# Reading a nanobody interface with a KTSC domain

The surface this nanobody covers is mostly helical, with an adjoining loop and a little strand. It belongs to our target, a KTSC domain-containing protein from Cyanophyceae.

Target: MWKRLNSLDKYSLDCLPIDDCREFELDPAFEEKTIALSLNFFEWQKLERETSNPTIGNALKDTIIRLNLSLTQEEWQEIANSTAIPAVRVALESEGIVAKRNGWICVDSSCIDAIAYIPSESILKIRFNSSLVYQYYRVAESTFLDFCDAPSKGRFFNQHIKDCYNYRCC

Starting nanobody: QVQLVESGGGLVQPGGSLRLSCVASGFTFSYGSTNWFRQAPGKEREFVAGVLGYPGDLYYADSVKGRFTVSRDDAKNTVYLQMNSLKPEDTGVYYCKRRYSYEPVYLWGQGTQVTVSS

Every structure and binding verdict here is computed, not measured. Numbering runs sequentially along each chain, without an antibody scheme, and residues are the binder's unless marked as the target's. Each design is compared with the best so far, the parent sequence, which carries forward unless replaced.

## Phenylalanine 29 to tryptophan, arginine 99 to glutamate, tyrosine 102 to aspartate

Problem: Phe29 grazes target Asn81, Arg99 salt-bridges target Asp149, and Tyr102's backbone hydrogen-bonds to target Arg101. Do these mutations improve binding?

Solution: No, predicted binding is far worse, with no reliable pose. Glu99 may repel target Asp149, though the mutations' effects cannot be separated.

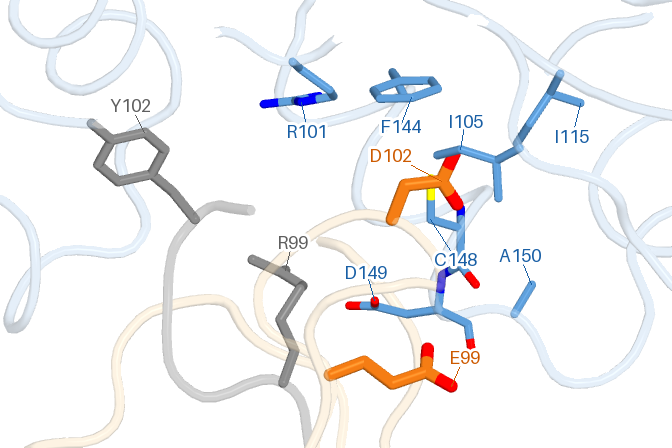
Tyrosine 102 to aspartate and arginine 99 to glutamate (old gray, new orange), overlaid near target Arg101 and Asp149 (blue). Here and below, any dashes link polar atoms that lie close in one sampled model; the text follows the consensus of the predictions, so the two can differ.

## Serine 33 to proline

Problem: Ser33, in CDR1, hydrogen-bonds to target Asp149 through both backbone and side chain. Which way does affinity move?

Solution: Steeply downward in the prediction, leaving placement uncertain. Proline lacks both the hydroxyl and the backbone NH, so probably neither bond survives.

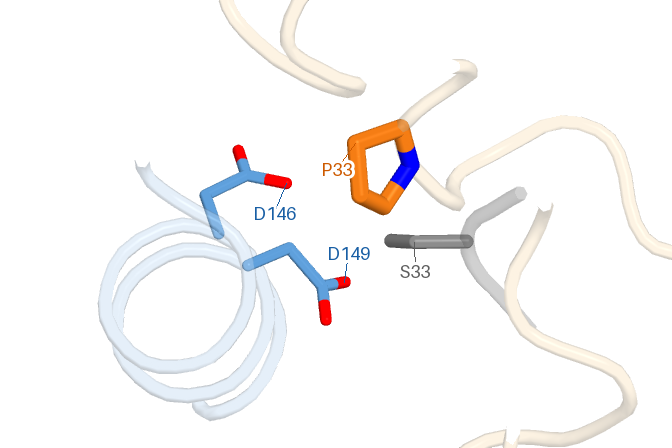
Serine 33 to proline, beside target Asp146 and Asp149.

## Tyrosine 31 to isoleucine, serine 33 to arginine, tyrosine 106 to glutamine

Problem: Tyr31 has no lasting contact, while Ser33 and Tyr106 hydrogen-bond to target Asp149. What is the effect on affinity?

Solution: Predicted affinity decreases greatly, and no convincing complex emerges. Disturbing two partners of one aspartate is a plausible cause.

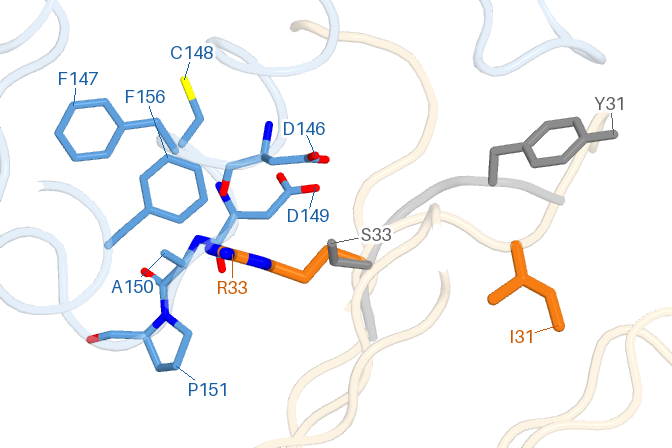
Serine 33 to arginine and tyrosine 31 to isoleucine, overlaid near target Asp149.

## Tyrosine 106 to phenylalanine

Problem: Tyr106, in CDR3, hydrogen-bonds to target Asp149's side chain and the backbone of target Cys148 and Asp149. Does phenylalanine bind better?

Solution: No, modelled binding is far weaker and the pose unresolved. Only the hydroxyl is removed, which suggests its hydrogen bonds matter greatly.

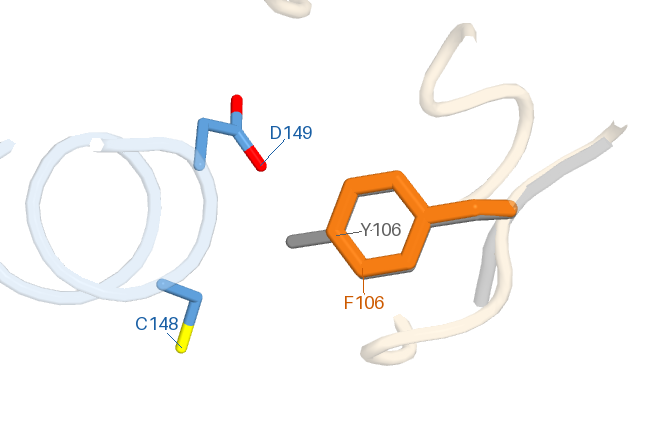
Tyrosine 106 to phenylalanine, overlaid near target Cys148 and Asp149.

## Threonine 28 to serine, asparagine 35 to valine, arginine 99 to leucine

Problem: Thr28 has no regular partner; Asn35 bonds to target Asp149's backbone, and Arg99 pairs with its charge. Where does affinity go?

Solution: Far downward, by computation, without a trustworthy pose. Valine and leucine presumably cannot replace those polar interactions.

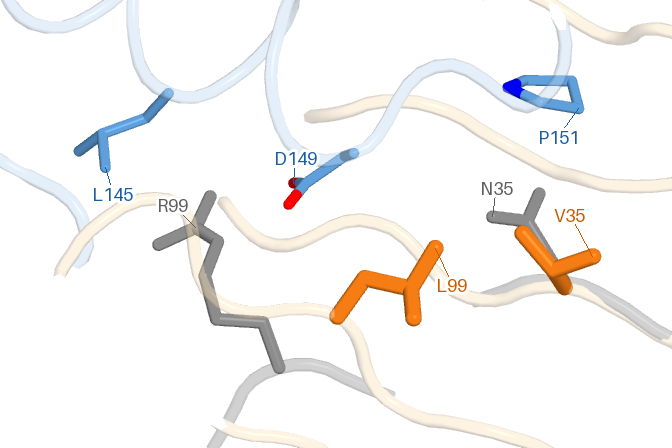
Arginine 99 to leucine and asparagine 35 to valine, overlaid near target Asp149.

## Serine 33 to valine, tyrosine 102 to arginine, tyrosine 106 to glycine

Problem: Ser33 and Tyr106 hold target Asp149, and Tyr102's backbone meets target Arg101. How does affinity respond?

Solution: Expected affinity drops sharply, and placement is unreliable. Losing two hydroxyls around the aspartate may be enough.

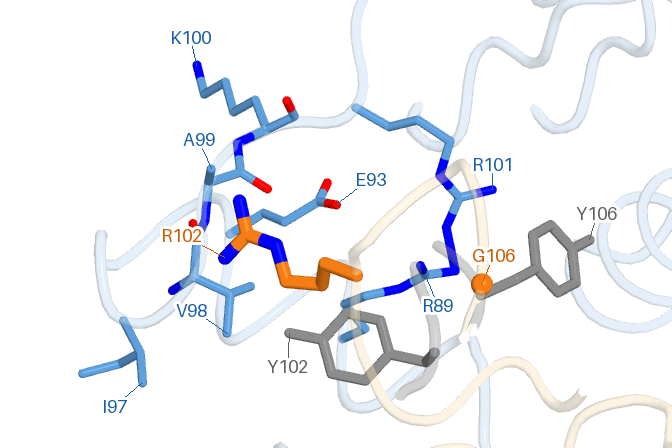
Tyrosine 102 to arginine and tyrosine 106 to glycine, overlaid with target Arg89 and Arg101.

## Proline 55 to serine

Problem: Pro55, in CDR2, makes no persistent target contact. Does serine improve binding?

Solution: Yes, predicted binding rises greatly, and this becomes the parent sequence. Ser55 hydrogen-bonds to target Asp146 through backbone and side chain. Gly53's backbone joins in, and Tyr54 settles against target Ser142 and Leu145, although Tyr106 loses some contact with target Asp149. Serine's NH and hydroxyl probably let the loop cradle a second carboxylate.

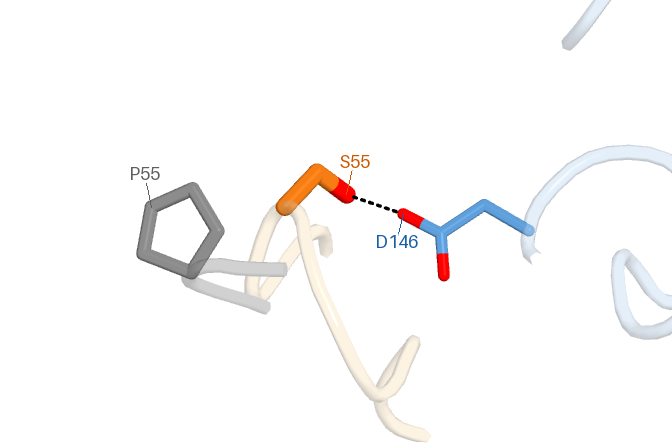
Proline 55 to serine, overlaid beside target Asp146.

## Phenylalanine 29 to tyrosine, tyrosine 100 to glutamine, tyrosine 106 to leucine

Problem: Phe29 and Tyr100 brush target Asn81; Tyr106 bonds to target Cys148 and Asp149. Which direction does affinity take?

Solution: Sharply downward in the model. The binder shifts, Leu106 makes no stable contact, and Ser33's backbone releases target Asp149. The lost Tyr106 hydroxyl is a likely contributor.

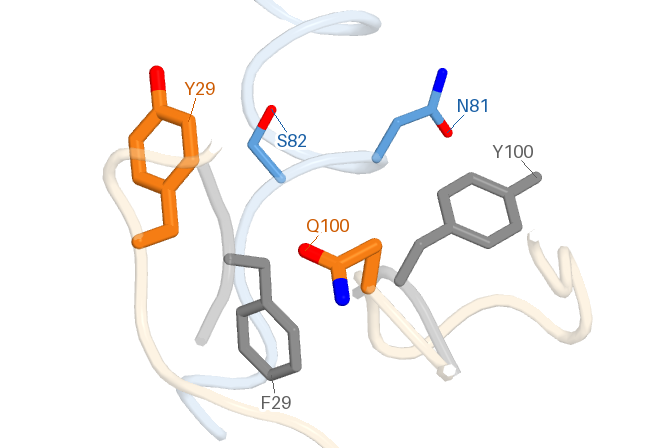
Phenylalanine 29 to tyrosine and tyrosine 100 to glutamine, near target Asn81 and Ser82.

## Leucine 52 to tyrosine, aspartate 57 to alanine, tyrosine 106 to tryptophan

Problem: Leu52 nestles among target Asp146, Asp149, Ala150 and Phe156. Asp57 hydrogen-bonds to target His160, and Tyr106 to target Cys148 and Asp149. What happens to affinity?

Solution: Computed affinity decreases greatly. Both new rings touch the target, but the hydrogen bonds from positions 57 and 106 vanish. New contacts elsewhere apparently cannot compensate.

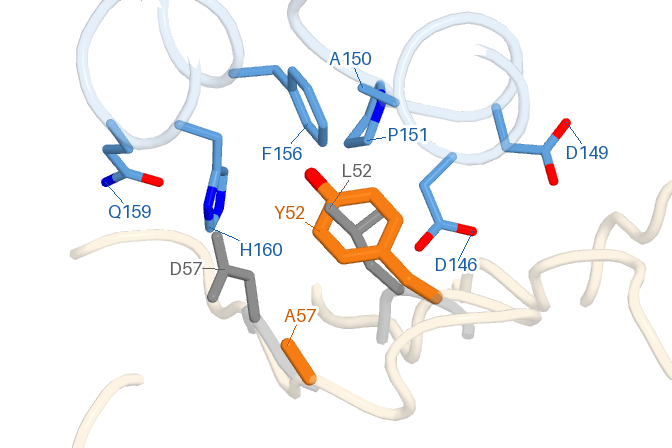
Leucine 52 to tyrosine and aspartate 57 to alanine, near target Phe156 and His160.

## Leucine 52 to proline, serine 55 to proline, glutamate 103 to aspartate

Problem: Leu52 and Ser55 contact target Asp146, while Glu103 salt-bridges target Arg89 and Arg101. Is binding better?

Solution: No, it is predicted to be far worse, with no dependable pose. Restoring Pro55 probably undoes the earlier gain, and another proline may distort CDR2.

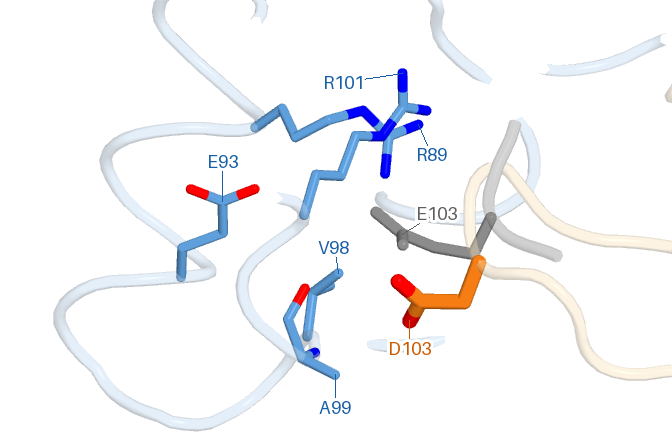
Glutamate 103 to aspartate, overlaid near target Arg89 and Arg101.

## Tyrosine 102 to glutamate, glutamate 103 to glutamine, proline 104 to leucine

Problem: In CDR3, Tyr102 contacts target Thr83, Ala84 and Arg101; Glu103 pairs with target Arg89 and Arg101; Pro104 rests on target Ile105 and Cys148. Which way does affinity move?

Solution: Upward, as predicted for the three together, and all enter the parent sequence. The pose shifts and Glu103's salt bridges disappear, but Glu102 and Leu104 both reach target Leu145, with Leu104 keeping proline's two partners. Better nonpolar packing may explain the gain, though no mutation is isolated.

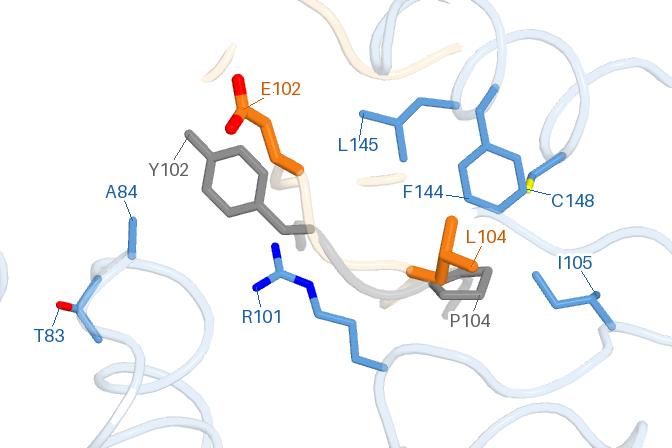
Tyrosine 102 to glutamate and proline 104 to leucine, near target Ile105, Leu145 and Cys148.

## Tyrosine 106 to asparagine

Problem: Tyr106 now lies against target Asp149 and hydrogen-bonds to it. How does a smaller polar residue affect affinity?

Solution: Modelled affinity decreases. Asn106 only skims target Gln77 and Asp149, and Ser33 loses its backbone bond. Asparagine seems too short.

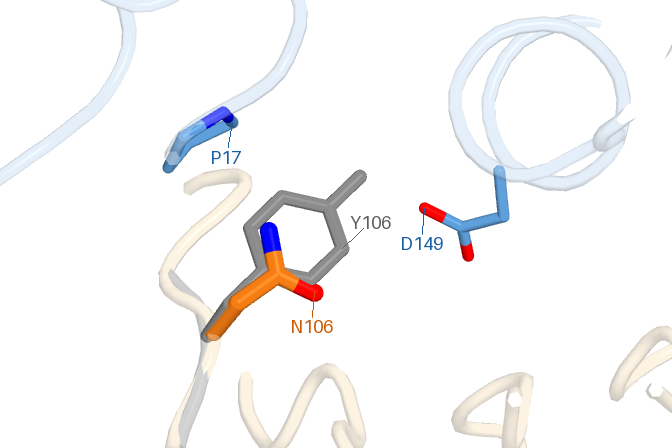
Tyrosine 106 to asparagine, overlaid near target Pro17 and Asp149.

## Tyrosine 54 to serine

Problem: Tyr54 covers target Ser142, Leu145 and Asp146, its backbone bonding to the last. Does serine help binding?

Solution: No, predicted binding weakens. The backbone bond persists but the packing goes, suggesting that the ring itself contributes.

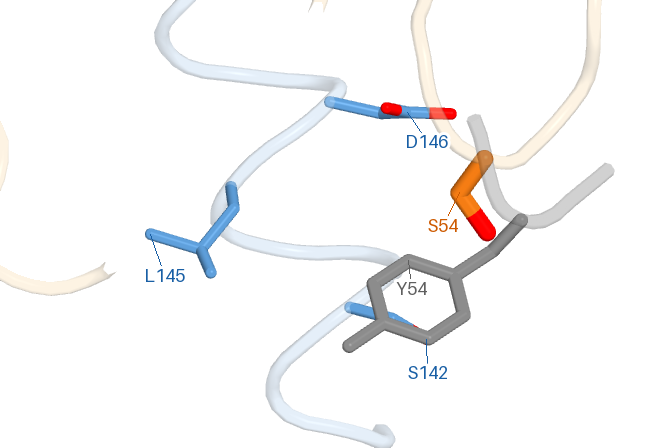
Tyrosine 54 to serine, beside target Ser142, Leu145 and Asp146.

## Tyrosine 106 to phenylalanine, in the current parent sequence

Problem: Tyr106 still bonds to target Asp149, but CDR2 and CDR3 have changed. Where does affinity go now?

Solution: Downward in the prediction, though less severely than before. Phe106 scarcely reaches target Asp149. The added contacts elsewhere may cushion the hydroxyl's loss.

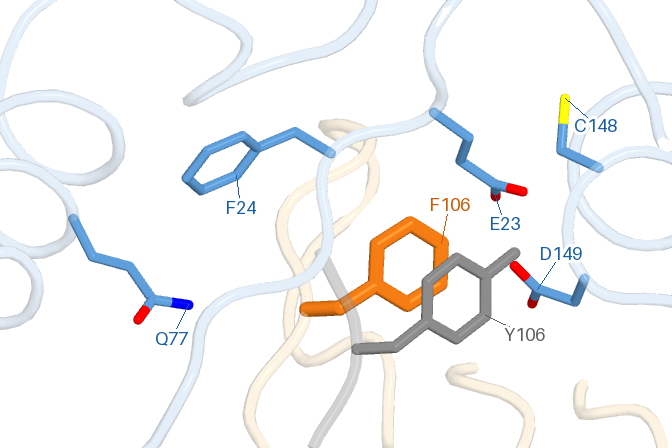
Tyrosine 106 to phenylalanine, near target Cys148 and Asp149.

## Tyrosine 54 to asparagine, lysine 97 to arginine, tyrosine 106 to asparagine

Problem: Tyr54 covers target Ser142, Leu145 and Asp146, Lys97 has no consistent contact, and Tyr106 holds target Asp149. What is the effect?

Solution: Predicted affinity falls steeply. Asn54 hydrogen-bonds to target Ser142 but leaves target Leu145, Asn106 hardly meets target Asp149, and Glu102 approaches target Glu141. Like-charge repulsion may compound the loss of both rings.

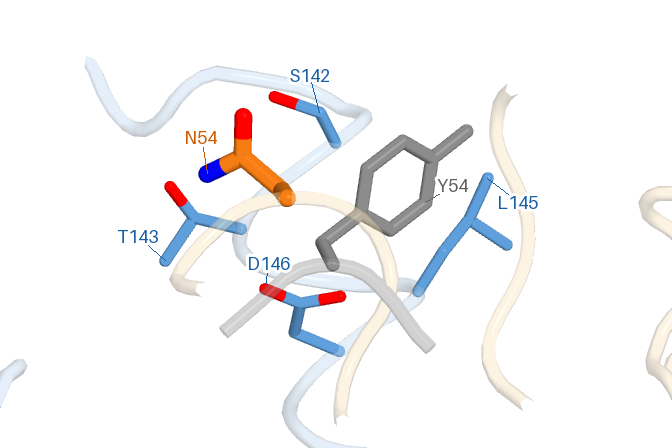
Tyrosine 54 to asparagine, beside target Ser142, Leu145 and Asp146.

## Tyrosine 54 to arginine, aspartate 57 to leucine, arginine 99 to tryptophan

Problem: Tyr54 leans on target Leu145, Asp57 bonds to target His160, and Arg99 salt-bridges target Asp149. Does binding improve?

Solution: No, computed binding is far poorer, with no credible pose. Replacing two charged partners with bulky hydrophobic ones probably contributes.

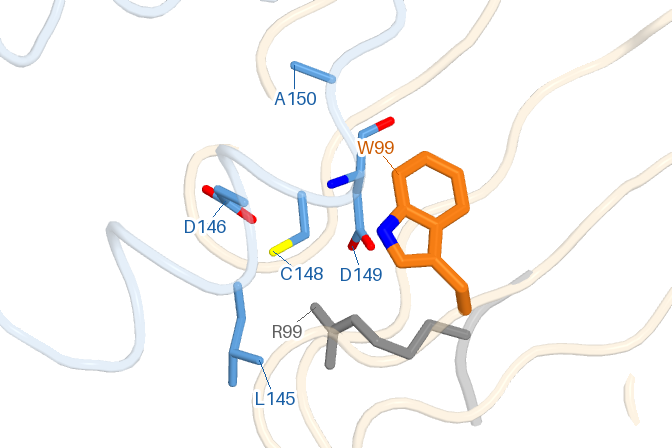
Arginine 99 to tryptophan, overlaid near target Leu145 and Asp149.

## Glycine 53 to lysine

Problem: Gly53's backbone hydrogen-bonds to target Asp146. Which way does a positive side chain move affinity?

Solution: Nowhere much; predicted affinity stays put, as does the parent sequence. Lys53 keeps the backbone bond without forming a salt bridge, so the backbone is probably what counts here.

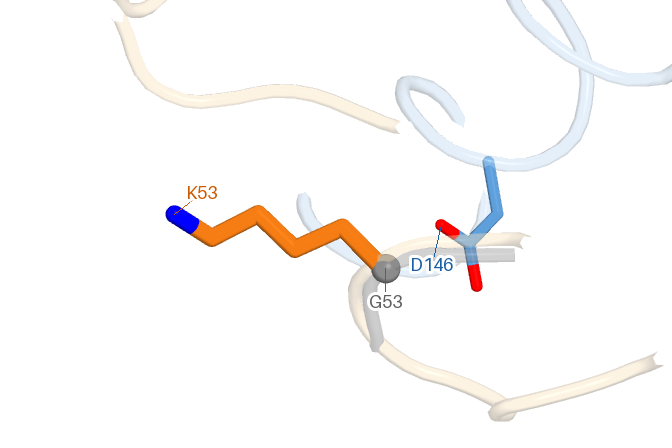
Glycine 53 to lysine, beside target Asp146.

## Glycine 32 to histidine, aspartate 57 to asparagine, glutamine 103 to aspartate

Problem: Gly32 grazes target Asp149, Asp57 bonds to target His160, and Gln103 brushes target Ala80, Asn81 and Arg89. How does affinity fare?

Solution: Expected affinity decreases greatly. The binder shifts, Asn57 makes only glancing contact with target His160, and Ser33 and Leu58 lose backbone bonds to target Asp149 and Arg155, respectively. The contacts do not reveal which mutation is responsible.

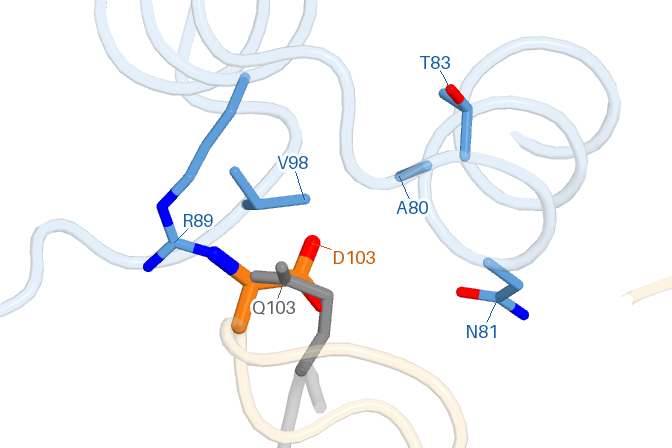
Glutamine 103 to aspartate, near target Asn81, Arg89 and Val98.

## What this target wants

The best design carries proline 55 to serine, tyrosine 102 to glutamate, glutamate 103 to glutamine and proline 104 to leucine. Its interface is confidently modelled, and its predicted binding far exceeds the start's.

Best sequence: QVQLVESGGGLVQPGGSLRLSCVASGFTFSYGSTNWFRQAPGKEREFVAGVLGYSGDLYYADSVKGRFTVSRDDAKNTVYLQMNSLKPEDTGVYYCKRRYSEQLVYLWGQGTQVTVSS

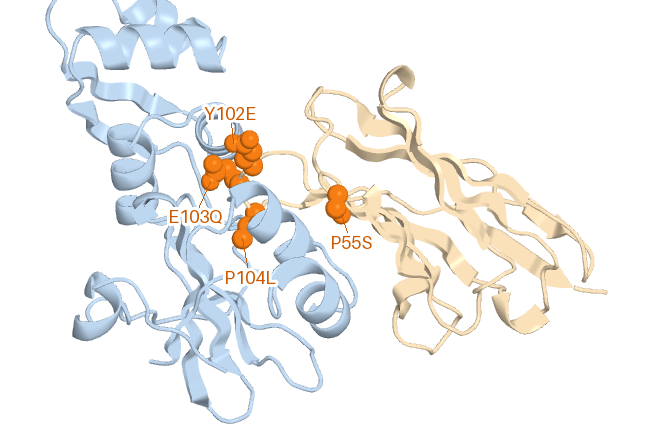
The final complex, with target pale blue, binder pale orange and mutated side chains as orange spheres.

The predictions favor surrounding two target aspartates with hydrogen-bond donors. Target Asp149 takes Ser33's small hydroxyl, Asn35's amide, Arg99's positive charge and Tyr106's far-reaching hydroxyl. Target Asp146 takes the backbone of positions 53 to 55 and the Ser55 side chain.

Around these, they favor Leu52 against target Phe156, an aromatic Tyr54 over target Leu145, a hydrophobic Leu104 among target Ile105, Leu145 and Cys148, and Asp57 beside target His160. The evidence for positions 35, 52, 57, 99 and 104 is less direct, since they change only alongside others.

They disfavor proline at 33 or 55, shrinking Tyr54, and replacing Tyr106, even with phenylalanine.